Substitutions in an antibody Fv designed against filamentous hemagglutinin

The target was bacterial filamentous hemagglutinin, represented by the sequence: MLGANGTKTASKTLWKGKGKERIDVENPNPGQRPGQVHYQDNKNNKYLYDPETKSFPNAPKSVNKMLSDKKFRAAIDKAMTKYLGE

The starting Fv, numbered sequentially along each chain, was: VH: QVQLQQSGPRLVRPSQTLSLTCAISGDSISSNNARWSWIRQSPSRGLEWLGRTKPPDSDNDDYAVSVKSRITVNPDTSRNQFTLQLNSVTPEDTALYYCARDGGTGGEQGFYFAYWGQGTLVTVSS VL: QSALTQPASVSGSPGQSITISCTGTSSDVKRLGYVSWYQQHPDKAPKVLLYEVNQRPSGVSSRFSGSKSGNTASLTISGLQAEDQADYHCSSLYYPSKFVFGGGTKLTVL

Modelled complex:
């Protein structure tokens, strides 16, 4: 279960883009409920990060292209290690 | 209330294309965080997710591996509906077909199916 | 060919509690984190009972509860009633196919 070895965390923003764009991490009940990392766009669409593919498989190409940005990638890495225990 | 109304033929010959339509009321096919799926059920195999609509310009198909070479799921925003096309059907495609909306209200994506159509029994037979 | 294994049938008497299991059988399914449960009466579409292991949608009785231990999720129905007689399906993410369902469990109320 993602986040089982992580820190109990309500929604926390680790990256902000223009407008409402952000990356949040959530780990509300480690080991009992899954943690997650998602990107939220300016229209409030949420796209979950998949640690297996290291991408947002249900997102537009433009979202996955942001993975080449250093700060964007660093936020995901921080979410995975610091909050989700990966 | 979100309601899903299915239509389409009940008998399809082997090698033909199975086509079904799901009309949406009480919600928009373009709603944020909504995805629209096809699921089928047979007596011997139970429930089987087939695929769903995806965002424009997505790199990844949202189709089950078992059918991805034969399936197309298309939104029709002008009619607030979506379709299933399953090519080259065989008798093993005989099933009760459902459309479904995944995610509840509040933006959960792709992890459960809160609303279902009434089901369409499709028989593939000579 | 399901990556999720459920018992084919379970039974119980009115007022009792029963538990239906859902076990991941593939090493490629790293987590049963997004498990959902559906109730299906004859000739009806499935109805969601639980999502994300133990979250109950509005309008679903608190008699339905969920849990997870290791690679097994469980649906528990307490205070069993005659109308609980139905088929029960679990579902989870199954990489790479996105979603899989268990084979289903027929619950008989005696």
């Amino acid at each position: 279960m993602l986040g089982a070895n992580g820190t109990k965390t309500a929604s926390k923003t680790l990256w902000k883009g223009k407008g409402k764009e952000r990356i949040d991490v959530e780990n509300p009940n480690p080991g009992q409920r899954p943690g997650q990392v998602h990107y939220q766009d300016n229209k409030n669409n949420k796209y979950l990060y998949d640690p297996e593919t290291k991408s947002f498989p249900n997102a537009p190409k433009s979202v996955n292209k942001m993975l080449s940005d250093k700060k964007f990638r660093a936020a995901i890495d921080k979410a995975m290690t610091k909050y989700l225990g990966e | 209330q979100v309601q899903l109304q299915q239509s389409g033929p009940r008998l399809v010959r082997p090698s033909q294309t199975l086509s079904l339509t799901c009309a949406i009321s009480g919600d928009s096919i373009s709603s944020n965080n909504a995805r629209w799926s096809w699921i089928r059920q047979s007596p011997s195999r139970g429930l089987e997710w087939l695929g769903r609509t995806k965002p424009p310009d997505s790199d990844n198909d949202d189709y089950a591996v078992s059918v991805k070479s034969r399936i197309t799921v298309n939104p029709d925003t002008s009619r607030n509906q979506f379709t299933l096309q399953l090519n080259s059907v065989t008798p093993e495609d005989t099933a009760l077909y459902y459309c479904a909306r995944d995610g509840g209200t509040g933006g959960e994506q792709g992890f459960y199916f809160a609303y279902w159509g009434q089901g369409t029994l499709v028989t593939v037979s000579s | 060919q399901s990556a999720l294994t459920q018992p084919a049938s379970v039974s119980g008497s009115p007022g009792q509690s029963i538990t239906i299991s859902c076990t991941g059988t593939s090493s490629d399914v790293k987590r049963l984190g997004y498990v959902s449960w559906y109730q299906q009466h004859p000739d009806k579409a499935p109805k969601v009972l639980l999502y994300e292991v133990n979250q109950r949608p509005s309008g679903v009785s608190s008699r339905f509860s969920g849990s997870k231990s290791g690679n097994t999720a469980s649906l528990t129905i307490s205070g069993l009633q005659a109308e609980d007689q139905a088929d029960y399906h679990c579902s989870s993410l199954y990489y790479p196919s996105k979603f899989v369902f268990g084979g289903g469990t027929k619950l008989t109320v005696l």

All structures and effects on binding were computed by a model that predicts and assesses interfaces; none was measured.

1. Heavy S58F + heavy D59E likely favored complex formation. In CDR-H2, the serine had only grazed target P57 and A59, whereas the phenylalanine lay against target N58, A59 and P60. Heavy E59 stayed against target K61 but lost the salt bridge, and light N54 gained a hydrogen bond to the backbone of target Q32. Covering an alanine and a proline with an aromatic ring plausibly helped, although neither substitution was tested alone. This variant became the working design.

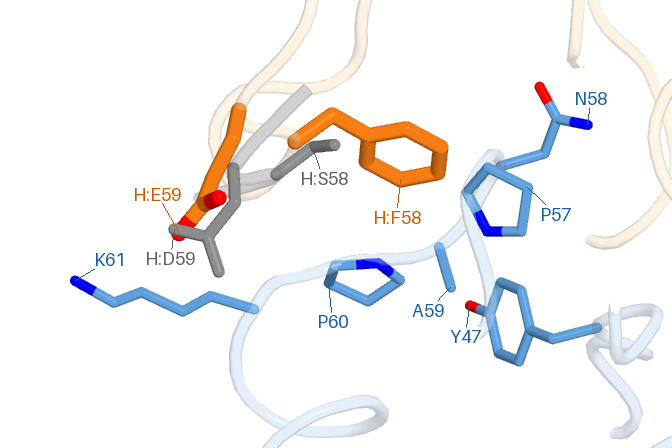
Heavy S58F + heavy D59E, with old side chains in gray, new ones in orange, and target Y47 and P57 to K61 in blue. The close-ups each come from a single predicted structure, whose polar contacts are dashed; a bond that most other predictions lack is treated as absent in the text.

2. Heavy F58P + light P96D made predicted binding far weaker. Heavy F58 had covered target N58 to P60, and light P96 in CDR-L3 had rested on target P57. The variant could not be placed reliably, so lost packing along this target loop was only a possible cause. Neither substitution was kept.

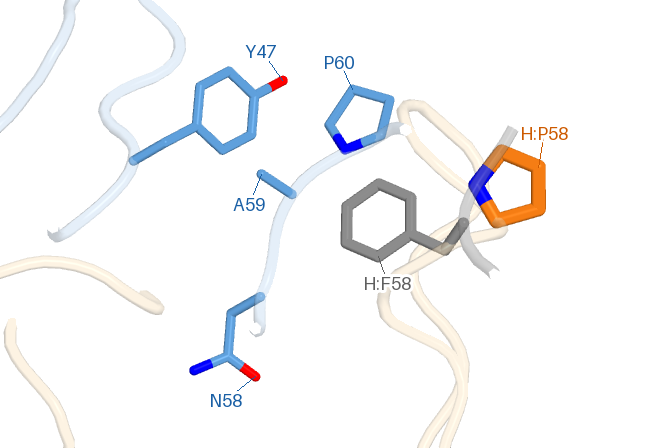
Heavy F58P, with the variant laid onto the earlier pose, beside target Y47, N58, A59 and P60.

3. Upon heavy F58S + light Q55E, the complex was predicted to form less readily. The serine only skimmed the loop that the ring had covered, and light E55 in CDR-L2 gave up the glutamine's hydrogen bond and packing with target R33, despite its complementary charge. The pose shifted, breaking the bond from light N54 to target Q32 while adding contacts elsewhere. Either substitution could have been responsible, and both were dropped.

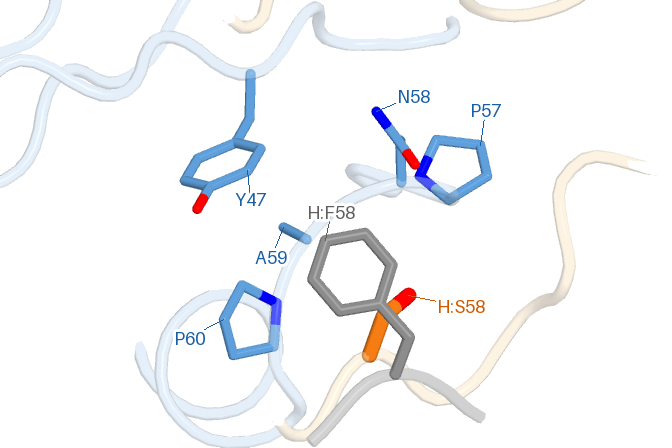
Heavy F58S beside target Y47 and P57 to P60.

4. Carrying heavy G110R, the binder formed a stronger predicted interaction than the working design. The CDR-H3 glycine had made no steady contact, while the arginine lay near the like charge of target R33. Heavy N32 and heavy N33 also lost contacts with target N45 and N44, respectively. These seemingly unfavorable changes did not explain the gain. The substitution was carried forward.

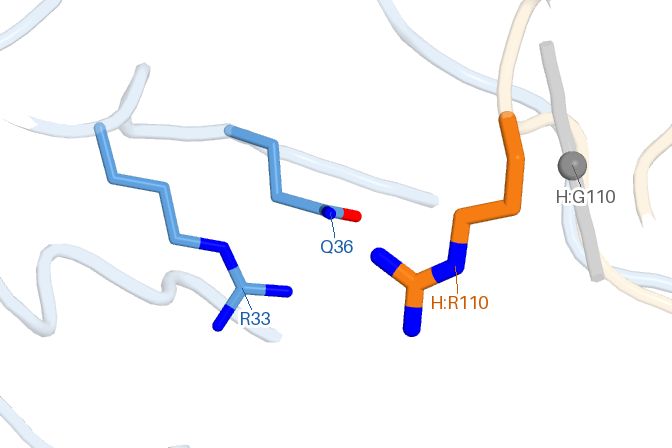
Heavy G110R with target R33 and Q36.

5. Light Y34F likely disfavored complex formation. The CDR-L1 tyrosine had rested on target P34, whereas the phenylalanine met target L48. Heavy Q109 lost its packing against that leucine, and light R31 its salt bridge to target E52. The hydroxyl may therefore have supported the surrounding arrangement indirectly, and tyrosine was retained.

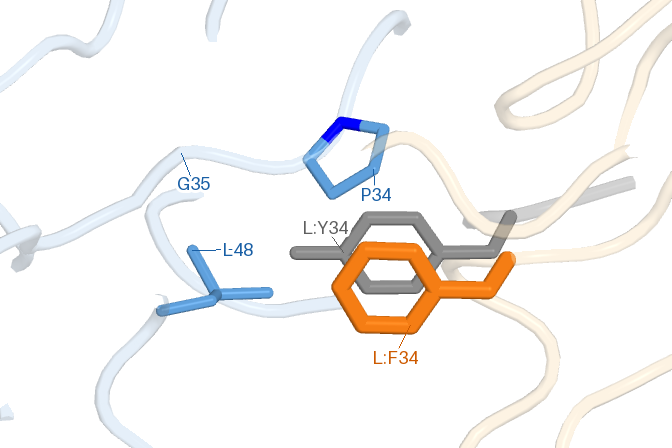
Light Y34F with target P34, G35 and L48.

6. Heavy F58M + light Y34P made computed binding much weaker. The pair removed the aromatic rings that had met target N58 to P60 and target P34, and proline may also have distorted CDR-L1. No dependable pose emerged, and the two effects could not be separated. The working design stood.

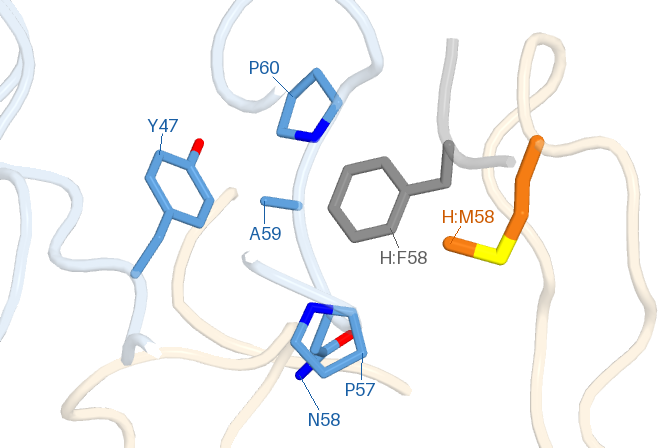
Heavy F58M, with the variant superposed on the earlier pose, near target Y47 and P57 to P60.

7. Upon heavy R35P, the modelled complex formed less readily. The CDR-H1 arginine had hydrogen-bonded to target N58, while proline, which cannot donate such a bond, made no lasting contact. Heavy N32 and heavy Q109 also lost their hold on target Y47, although heavy N33 moved against it. Both the missing bond and an altered backbone may have contributed, and the variant was set aside.

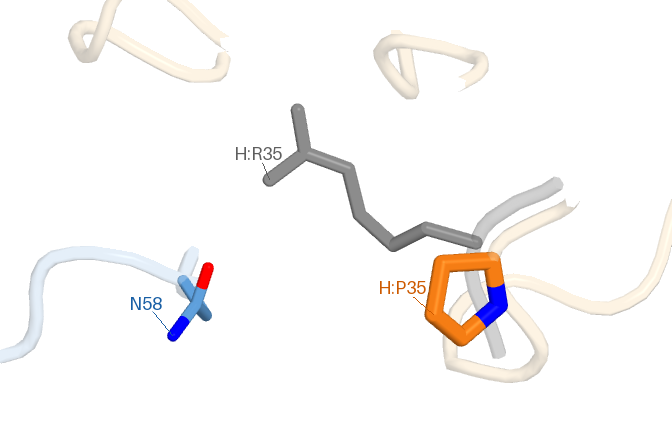
Heavy R35P beside target N58.

8. Carrying light R31K, the binder roughly matched the working design in predicted binding. The CDR-L1 arginine had formed salt bridges with target D50 and E52, whereas lysine bridged only to the latter. Heavy N32 meanwhile regained contact with target N45. The narrower charge pairing appeared tolerable in this background, but it was not adopted.

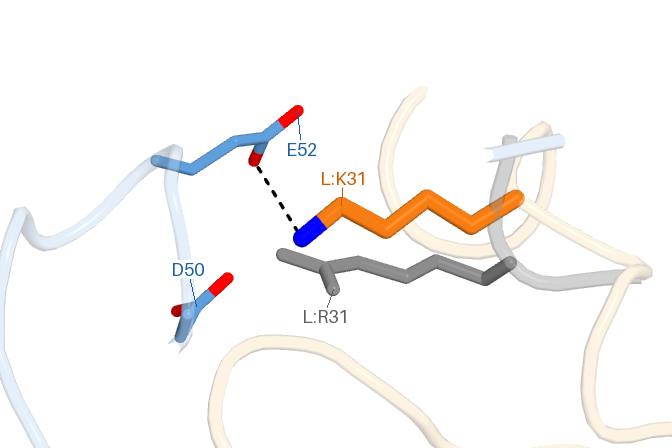
Light R31K with target D50 and E52.

9. Light K30G likely favored complex formation by a wide margin. The CDR-L1 lysine had only brushed target M1 and E52, and glycine made no steady contact itself. However, light L32 now settled against target P51, and light E52 against target R33. Removing a long side chain, or freeing the backbone, may have let these residues seat better. The variant became the working design.

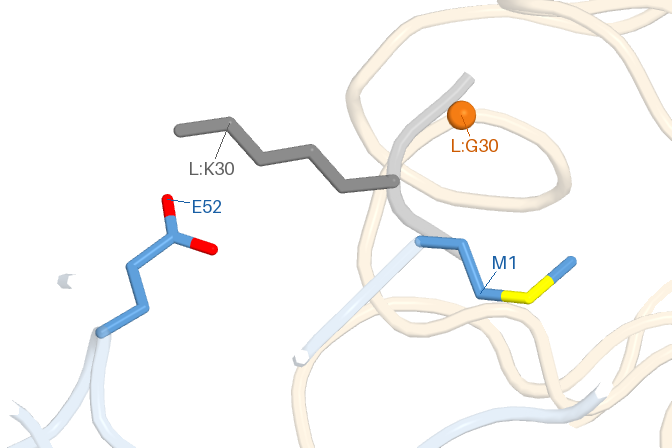
Light K30G with target M1 and E52.

10. Light L32S + light N54D made predicted binding far weaker. Serine lost the leucine's nonpolar contacts with target L2 and P51. In CDR-L2, aspartate, which lacks asparagine's amide donor, lost the hydrogen bond to the backbone of target Q32, and light E52 no longer lay against target R33. Any of these losses could have mattered, and the pair was discarded.

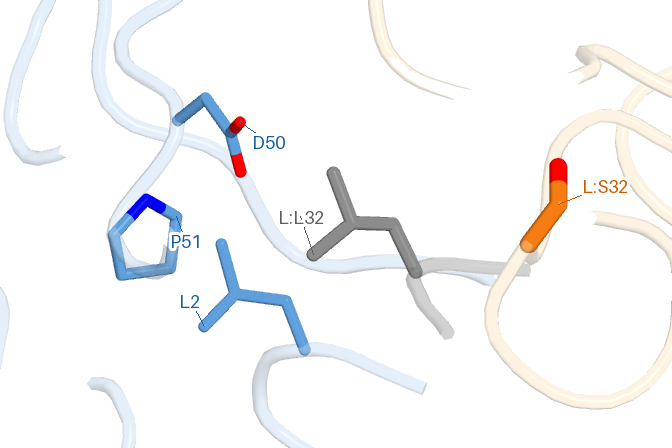
Light L32S beside target L2, D50 and P51.

11. Upon heavy R110F + light G33Y, the complex was expected to form far less readily. Phenylalanine removed the like charge near target R33 but found no steady partner. Tyrosine, replacing a CDR-L1 glycine that had scarcely reached target P34, packed against and hydrogen-bonded to target E52. Yet light R31 lost its bridge to target D50, and light L32 its contact with target P51. Crowding of CDR-L1 was plausible, though inseparable from the loss of heavy R110. Neither change was kept.

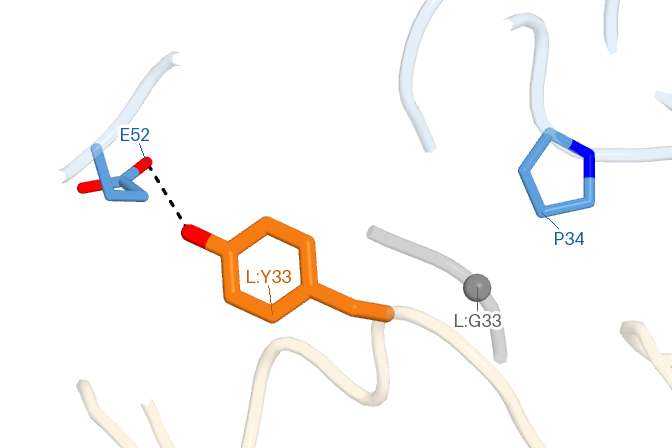
Light G33Y with target P34 and E52.

12. Carrying light R31K, now alongside light G30, the binder formed a far weaker predicted interaction than the working design. Lysine preserved the packing and salt bridge with target E52 but again missed target D50. Since that loss had been tolerated in variant 8, the contacts alone did not explain the drop. The loop may have depended more on arginine's broad guanidinium group once the adjacent lysine was gone. Arginine was retained.

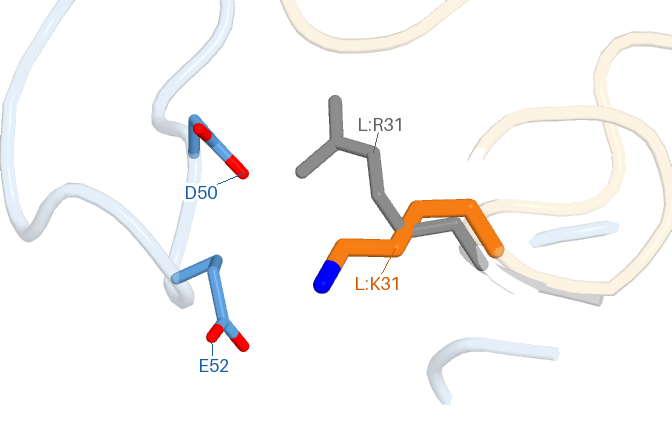
Light R31K beside target D50 and E52.

13. Heavy F58P + light P96D, repeated on the newer working design, likely disfavored complex formation strongly. As in variant 2, no reliable pose was obtained. Removing the ring over target N58 to P60 while placing a charge beside the nonpolar target P57 presumably suited neither background, and the pair was again rejected.

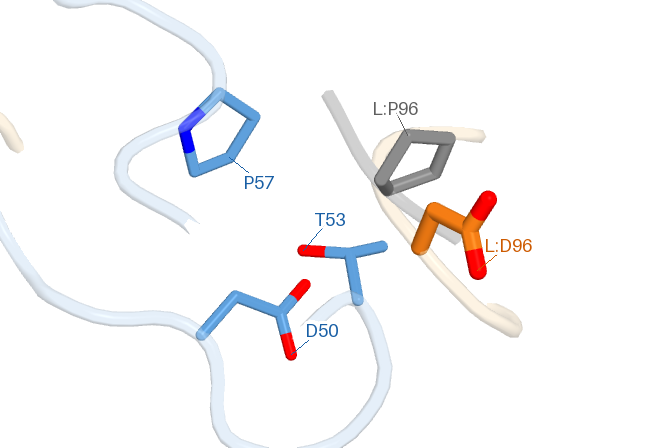
Light P96D with target D50, T53 and P57.

14. Heavy N33D + light G33S made modelled binding weaker. In CDR-H1, aspartate lost the asparagine's contact with target N45, and heavy N32 lost its hydrogen bond to target Y47. The light-chain serine reached target M1 and P34, where glycine had made little contact. The CDR-H1 losses may have outweighed this gain, or the glycine may itself have mattered. The working design was unchanged.

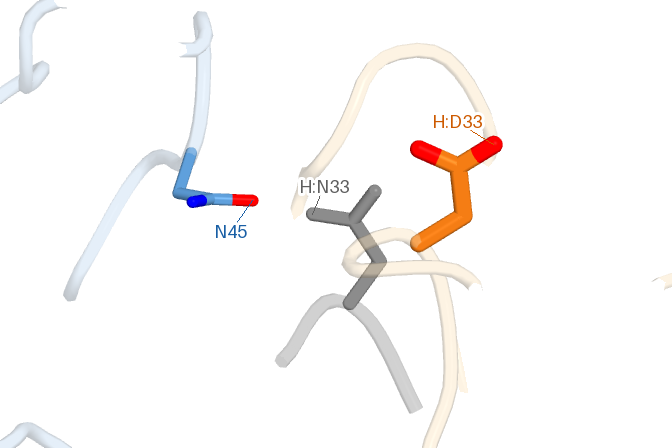
Heavy N33D beside target N45.

15. Upon light L32Y, the complex was predicted to form less readily. Tyrosine kept the contact with target P51 and added hydrogen bonds to target D50 and the backbone of target E52, but gave up target L2. Leucine's nonpolar fit seemed worth more than the added polar bonds, which must compete with water, and leucine stayed.

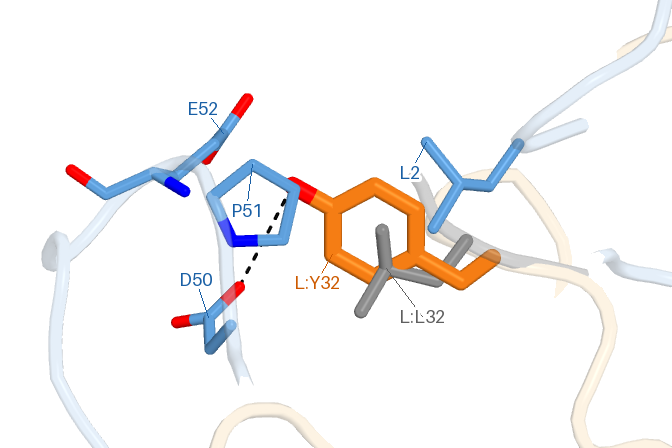
Light L32Y with target L2, D50, P51 and E52.

16. Carrying heavy F58S + heavy Q109Y, the binder formed a much weaker computed interaction than the working design. Serine exchanged the ring's packing for a hydrogen bond to the backbone of target N58. The CDR-H3 glutamine had lain against target Y47 and L48 and bonded to the backbones of target L48 and N58, whereas tyrosine merely grazed target K46. Hydrogen bonds from heavy N32 to target Y47 and from heavy D57 to target K61 also disappeared. Tyrosine probably fitted the glutamine's site poorly, although its share was not isolated. Neither substitution was adopted.

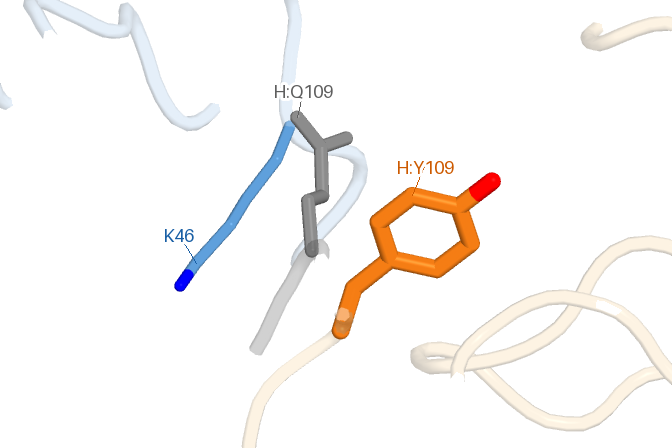
Heavy Q109Y near target K46, with the old binder laid onto the new pose.

The best design overall was variant 9, which combined heavy S58F + heavy D59E + heavy G110R + light K30G. Its interface was modelled with confidence, and its predicted binding was far better than that of the starting Fv. Its sequence was: VH: QVQLQQSGPRLVRPSQTLSLTCAISGDSISSNNARWSWIRQSPSRGLEWLGRTKPPDFENDDYAVSVKSRITVNPDTSRNQFTLQLNSVTPEDTALYYCARDGGTGGEQRFYFAYWGQGTLVTVSS VL: QSALTQPASVSGSPGQSITISCTGTSSDVGRLGYVSWYQQHPDKAPKVLLYEVNQRPSGVSSRFSGSKSGNTASLTISGLQAEDQADYHCSSLYYPSKFVFGGGTKLTVL

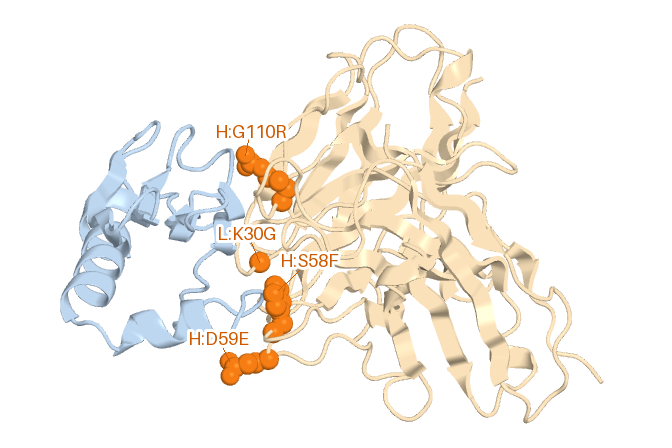
The final complex, with the target in pale blue, the binder in pale orange, and side chains that differ from the start as orange spheres.

Taken together, the predictions favored a binder that covered the target loop from P57 to P60 with an aromatic ring at heavy 58 and a proline at light 96. Every variant that removed heavy F58 fared worse, although each carried a second substitution. Along target N45 to L48, the favored design used amides at heavy 32, 33 and 109 and a phenylalanine at heavy 111. Arginine was preferred to proline at heavy 35 and, for reasons the contacts did not reveal, to glycine at heavy 110.

On the light chain, the predictions favored glycine at light 30 together with arginine at light 31, facing target D50 and E52, and leucine at light 32, against target L2 and P51. Tyrosine was preferred at light 34. Target Q32 and R33 were met by neutral amides at light 54 and 55 and a salt bridge from light E52. The changes to avoid, several seen only in pairs, were new prolines in the binding loops, acids in place of contacting amides, and tyrosines at light 32, light 33 or heavy 109, even where they added hydrogen bonds.